The target is an anti-sigma factor antagonist from Steroidobacteraceae.

Target sequence: MEPKDYTMDLDQKLSMGELRVDGEMTIYRANEVAQTLFASVRAHAGDVKLDLSEVSEFDTAGLQLVLMARRIVEANGHRLDLVRPSQCVAEVLDLCNVALTTDPTQAAA

Starting nanobody, numbered sequentially along the chain: QVQLVESGGGLVQAGGSLRLSCAASGFTLGNNFIYWYRQAPGKEREWVAAILFINGATEYADSVKGRFTISRDNAKNTVYLQMNSLKPEDTAVYYCYVFLDGDYWGQGTQVTVSA

Computed backbone of the complex, before any changes:
Amino acid sequence: MEPKDYTMDLDQKLSMGELRVDGEMTIYRANEVAQTLFASVRAHAGDVKLDLSEVSEFDTAGLQLVLMARRIVEANGHRLDLVRPSQCVAEVLDLCNVALTTDPTQAAA
Amino acid sequence: QVQLVESGGGLVQAGGSLRLSCAASGFTLGNNFIYWYRQAPGKEREWVAAILFINGATEYADSVKGRFTISRDNAKNTVYLQMNSLKPEDTAVYYCYVFLDGDYWGQGTQVTVSA
């Protein structure tokens, strides 16, 4: 069942507004993760909760993928919330002041 | 010092084309998405297009798909937005944007599309 990769359970969770990414979200997997993640958020017509609990490595490329996914969801009039960040994700989010539930890219505060 | 400088805006008739440029300085574009946003009078700033600079992967808002093309020139540290089949609804200030250790916005370039 739970490979460290993007899982088939995604389709069921996406219909309920949840999406999970497993494994590395790094420069080395950026193309693979981007293709899957962006297709998944585009297929969903509502708010998205992005579960980051199984992310084992996370760098600035991973952050860029998360932010782009948020932009895609926001362009459809909805929100993308980050939920249950693993320790490595939380550290990068804190370092870069990225909020779990607020989009930092809208008109500057 | 990080800077983004937009250029290429102007007045154009509906159906026409413009190409915007975003020149980046003070950092090297790499594993960053570079975004174009726009803001029409009285409206919120909205995302238009984005390119992941390192590999050229692109994403577009539905309202511009098929009409706008984002591209890059690695040697010039520059991102372009080719806007074709322009409509009066595309009238806005267009901003280049990147997130690095925080938000970085250009000053914007005005695009006005007359009926």

Every structure and outcome here is computed, so each is a plausible prediction that no experiment has checked.

The binder's F33 rests against target F38, Q64 and M68, with a backbone hydrogen bond to Q64, while its L100 grazes target C96. Can you tell me whether F33A with L100G affects binding?

Prediction: It seems to, and binding weakens greatly. The candidate has no reliable bound structure. Losing the aromatic ring is a likely cause, but the two mutations cannot be separated.

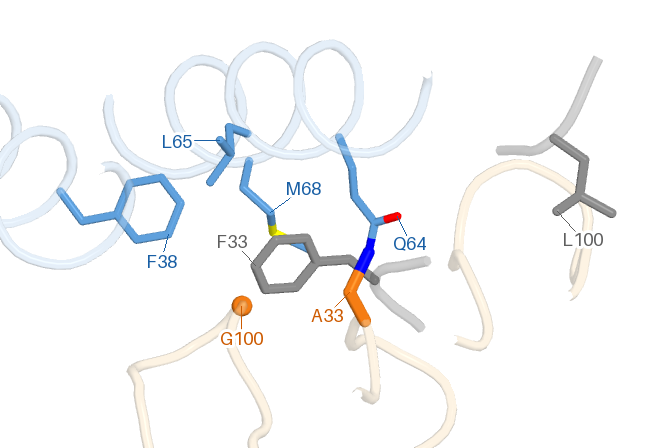
F33A and L100G with target F38, Q64, L65 and M68, showing old side chains in gray, new ones in orange and target residues in blue. The close-ups each come from a single predicted structure, whose polar contacts are dashed; only those that persist from model to model count as bonds in the text.

The binder's N55 hydrogen-bonds to target N31. Before I put N55L on the order sheet, does it hurt binding?

Prediction: Yes, binding is expected to suffer badly. Leucine still touches target N31 but cannot make the hydrogen bond, which probably matters. The binder's own N31 also loses contact with target A61.

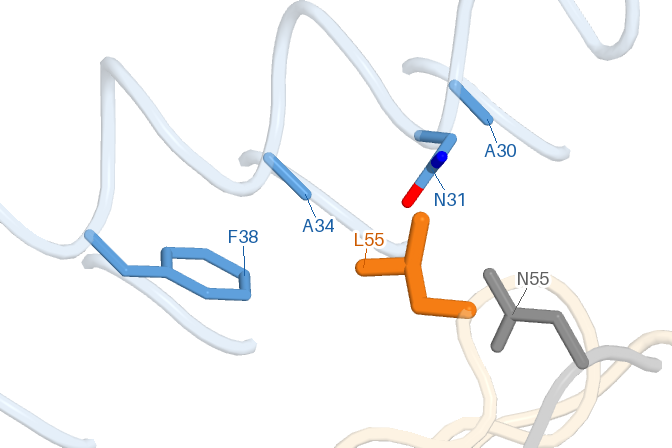
N55L with target A30, N31, A34 and F38.

The binder's E59 lies against target F38, M68 and I72 and forms a salt bridge with R42. Does E59V, together with N55L, make a better binder?

Prediction: No, a far worse one, with no dependable placement on the target. Valine cannot form the salt bridge, but N55L is already damaging alone, so the share due to E59V is unknown.

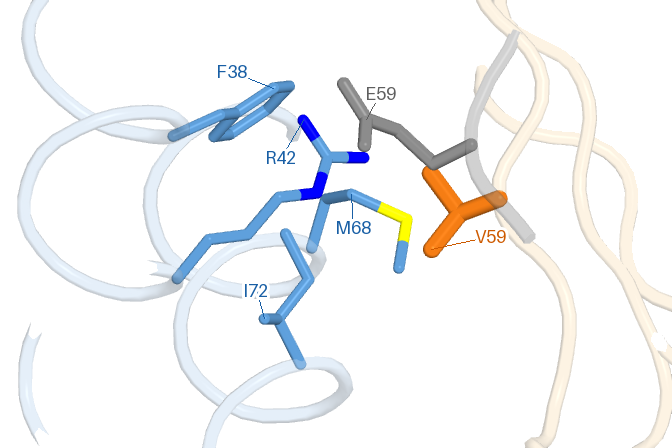
E59V with target F38, R42, M68 and I72.

The binder's Y97 only brushes target R71. Does Y97K affect how the nanobody binds?

Prediction: It seems to, with a steep drop in modelled binding. Lysine puts a positive charge near the positive R71, so repulsion is the likely reason. The binder's W47 also trades contact with target I72 for R71.

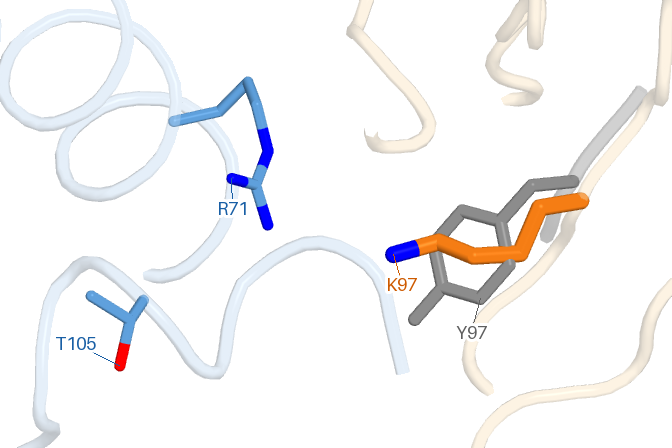
Y97K with target R71 and T105.

The binder's N32 leans on target Q64, while its A57 has no consistent partner. Before I order N32D with A57I, does the pair hurt binding?

Prediction: No, it actually helps, and this candidate becomes the working design. I57 meets target A30, N31 and A34, D32 only skims Q64, and binder Y35 gains a hydrogen bond to the backbone of target M68. Isoleucine covering more helix surface is a plausible explanation, though neither mutation is tested alone.

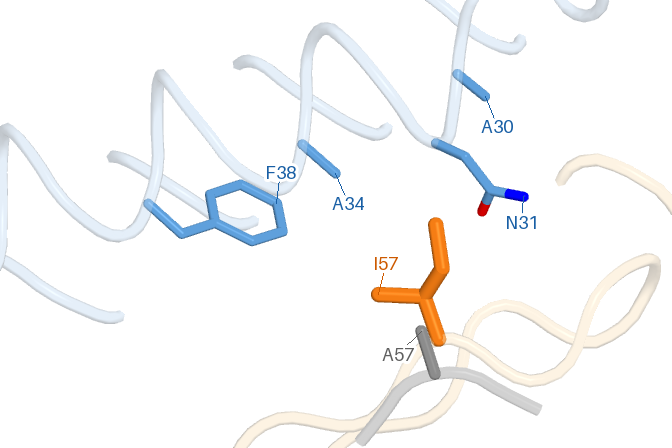
A57I with target A30, N31, A34 and F38.

The binder's N31 touches target A61, and its F99 contacts target L67 and V98, with a backbone hydrogen bond to Q64. Do N31L and F99N make a better binder?

Prediction: No, a much worse one. L31 touches target I27 instead, N99 hardly reaches Q64, and binder Y35 loses its new hydrogen bond. Taking a ring off a hydrophobic patch is probably costly, although N31L may contribute.

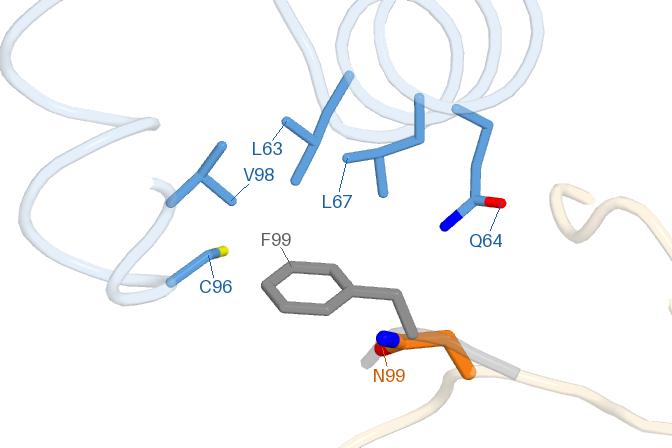
F99N with target L63, Q64, L67, C96 and V98.

The binder's L52 makes glancing contact with target A30. Can you tell me whether L52G affects binding?

Prediction: It doesn't appear to. Glycine has no lasting contact, and binder I57 shifts from target A34 to F38. The leucine seems to add little to the interface, but it stays in the working design.

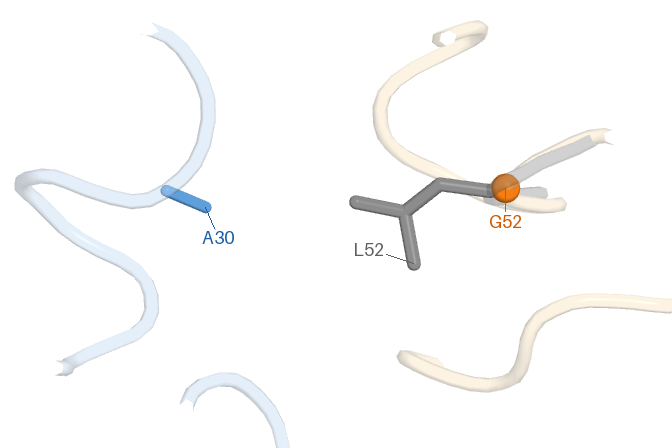
L52G with target A30.

The binder's I57 sits on target A30, N31 and A34. Before I order I57D, does it hurt binding?

Prediction: Yes, severely, and no trustworthy bound structure emerges. Aspartate would have to shed water to occupy a patch with no positive charge to compensate, which may be why isoleucine suits it better.

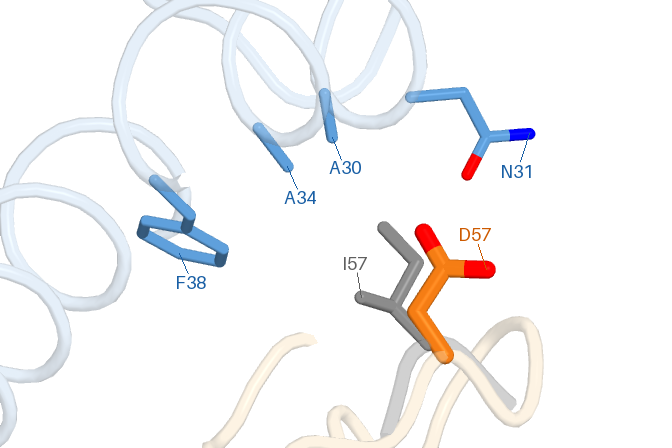
I57D laid onto the earlier design's pose, with target A30, N31, A34 and F38.

The binder's D32 scarcely reaches target Q64. Does D32E make this a better binder?

Prediction: Yes, modelled binding improves, and E32 joins the working design. Glutamate settles against Q64. The charge is unchanged, so the gain probably comes from the reach of one extra methylene group.

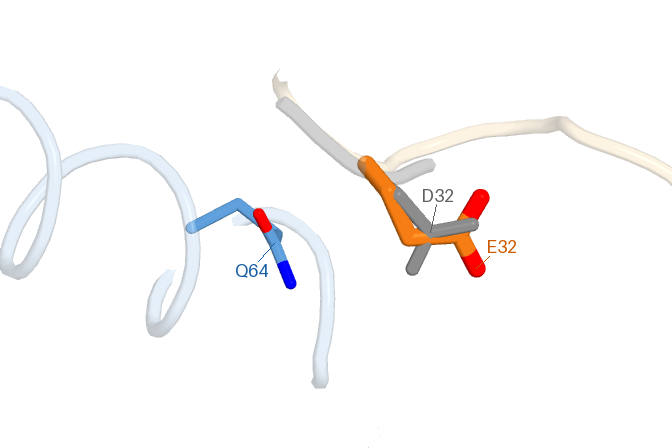
D32E with target Q64.

The binder's Y35 lies against target M68 and R71 and hydrogen-bonds to the M68 backbone, while its Y97 now hydrogen-bonds to R71. Does Y35W with Y97M affect binding?

Prediction: It seems to, and binding weakens. W35 adds contact with target L67, M97 only grazes R71, and binder D103 gains a salt bridge to R71. Both tyrosine hydrogen bonds are gone, and the new contacts apparently fail to compensate.

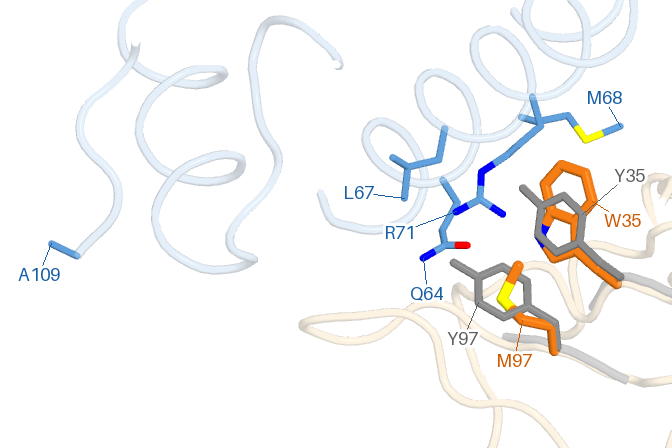
Y35W and Y97M with target Q64, L67, M68, R71 and A109.

In the working design, binder D103 has no regular contact with the target. Before D103T goes on the order sheet, does it hurt binding?

Prediction: Yes, binding is expected to suffer greatly. The candidate cannot be placed with confidence, and the contacts of D103 do not explain why.

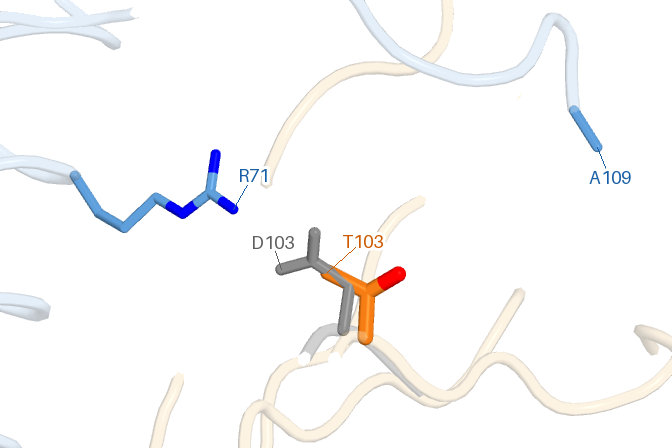
D103T with target R71 and A109.

The binder's F33 nestles among target F38, Q64, L65 and M68, and its F99 against target L67, C96 and V98. Each has a backbone hydrogen bond to Q64. Do F33L and F99Y make a better binder?

Prediction: No, a far worse one, without a credible bound structure. Leucine may fill the space at 33 less well than a flat ring, but this pair alone cannot assign the blame.

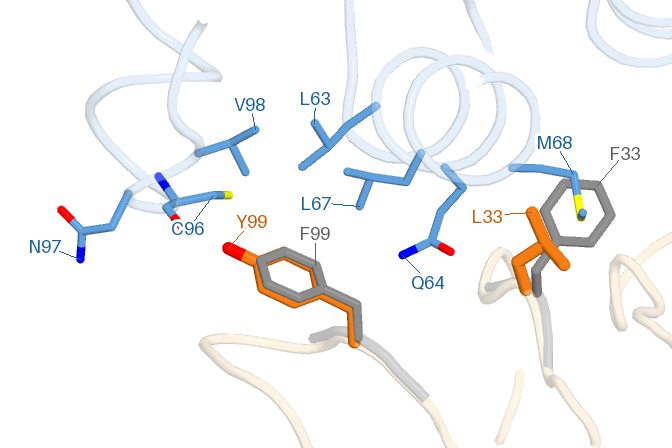
F33L and F99Y laid onto the earlier design's pose, with target L63, Q64, L67, M68, C96, N97 and V98.

Take binder F33 again, in the same hydrophobic cluster, along with binder Y97 and its hydrogen bond to target R71. Does F33I with Y97G affect binding?

Prediction: It seems to, and binding weakens sharply. The binder's position becomes uncertain. Two aromatic rings disappear at once, and either loss could be responsible.

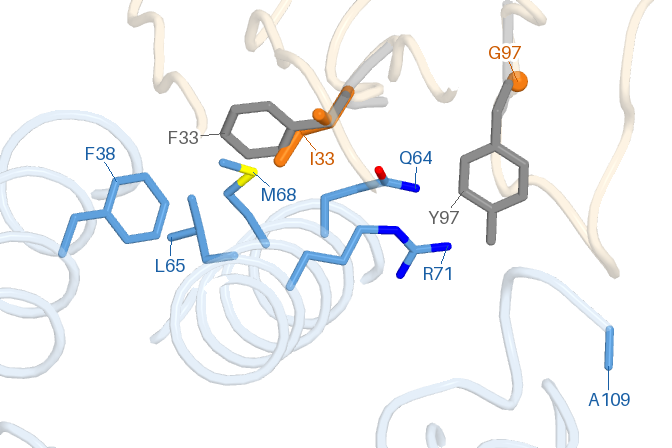
F33I and Y97G with target F38, Q64, L65, M68, R71 and A109.

Return to binder Y35, which touches target M68 and R71 and bonds to the M68 backbone. Before I order Y35W alone, does it hurt binding?

Prediction: Yes, by a large margin. Tryptophan touches target L67, M68 and R71 but loses the hydrogen bond, suggesting that tyrosine's hydroxyl and size matter more than extra surface. The loss is milder alongside Y97M, perhaps because of that candidate's added salt bridge.

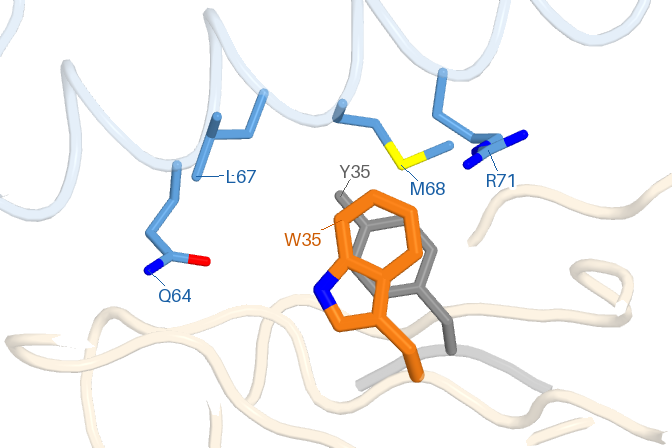
Y35W with target Q64, L67, M68 and R71.

The binder's A50 sits against target M68. Does A50L make this a better binder?

Prediction: No, a much worse one, with no reliable fit to the target. Binder F33, Y35, W47 and E59 already surround M68, so there is probably no room for leucine.

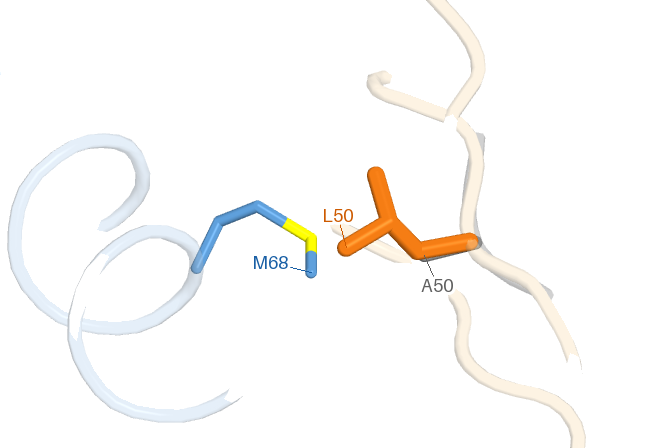
A50L laid onto the earlier design's pose, with target M68.

The binder's F99 contacts target L67, C96 and V98 and has a backbone hydrogen bond to Q64. Can you tell me whether F99Y alone affects binding?

Prediction: It seems to, and binding improves, so Y99 enters the working design. Tyrosine keeps the Q64 bond and the L67 and V98 contacts, and adds hydrogen bonds to the backbone of target C96 and N97. Binder D101 also gains a backbone hydrogen bond to N97. The added hydroxyl likely anchors this target loop. The result also points to F33L as the problem when the two are paired.

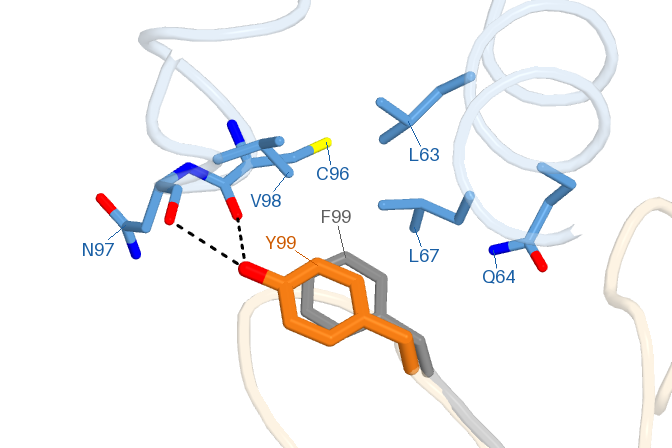
F99Y with target L63, Q64, L67, C96, N97 and V98.

The binder's Y97 hydrogen-bonds to target R71. Before I order Y97F, does it hurt binding?

Prediction: No, it is essentially neutral, and the working design keeps Y97. Phenylalanine rests against R71, so a ring beside the arginine seems to serve about as well without the hydroxyl.

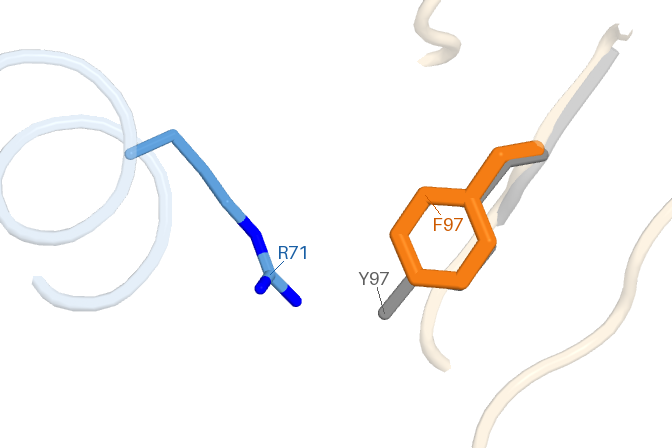
Y97F with target R71.

The binder's E59 spans target F38, M68 and I72 while pairing with R42. Does E59D make a better binder?

Prediction: No, a far worse one. Aspartate retains the salt bridge and the M68 contact but loses F38 and I72, and binder I54 comes away from target I27. Charge alone appears insufficient without glutamate's length.

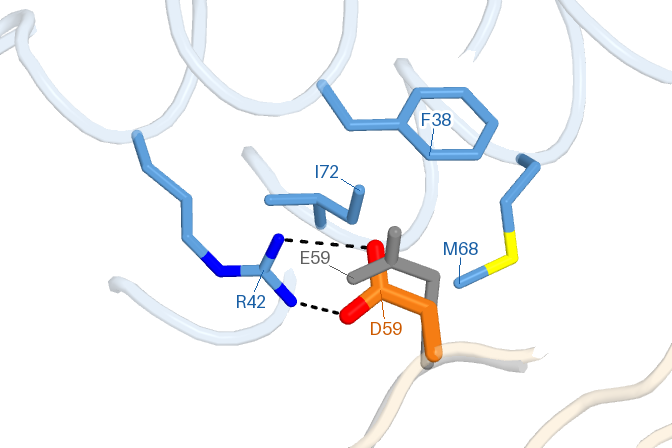
E59D with target F38, R42, M68 and I72.

The binder's L100 just brushes target C96. Does L100Q affect binding?

Prediction: It doesn't appear to, and L100 stays. Glutamine touches C96 just as lightly, suggesting that this side chain is peripheral enough to be either polar or hydrophobic.

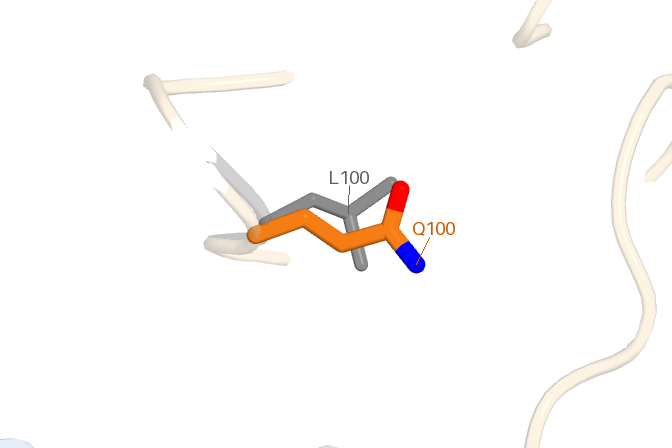
L100Q, with no target residue close enough to be drawn.

The best design overall carries N32E (by way of D32), A57I and F99Y. It is predicted to bind far better than the starting nanobody, and its interface is modelled with confidence.

Final sequence: QVQLVESGGGLVQAGGSLRLSCAASGFTLGNEFIYWYRQAPGKEREWVAAILFINGITEYADSVKGRFTISRDNAKNTVYLQMNSLKPEDTAVYYCYVYLDGDYWGQGTQVTVSA

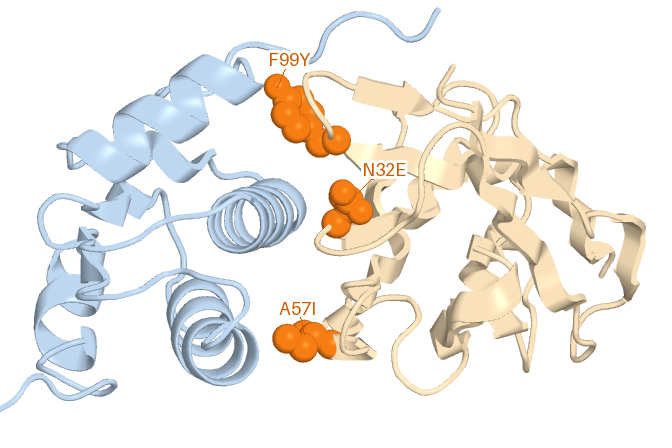
The whole final complex, with the target in pale blue, the binder in pale orange and side chains that differ from the start as orange spheres.

So what does this target want from a binder? The predictions favor a close fit around its helical surface at F38, Q64, L65, M68 and I72. On the binder, that means phenylalanine at 33, tyrosine at 35 to bond to the target backbone, and a small alanine at 50, with the unmutated W47 alongside. Glutamate is favored over aspartate at binder 32, where it reaches target Q64, and at 59, where it combines hydrophobic contact with a salt bridge to target R42.

Around that core, they favor a hydrophobic isoleucine at binder 57 against target A30 and A34, an asparagine at 55 to hydrogen-bond to target N31, and a tyrosine at 99 to grip the backbone of target C96 and N97. Either tyrosine or phenylalanine suits binder 97, while 52 tolerates glycine and 100 tolerates glutamine.

They argue against a positive charge beside target R71 and, on the binder, against extra bulk at 35 or 50, leucine at 55, aspartate at 57 and losing the ring at 33. They also favor keeping binder D103, even though it makes no steady contact with the target.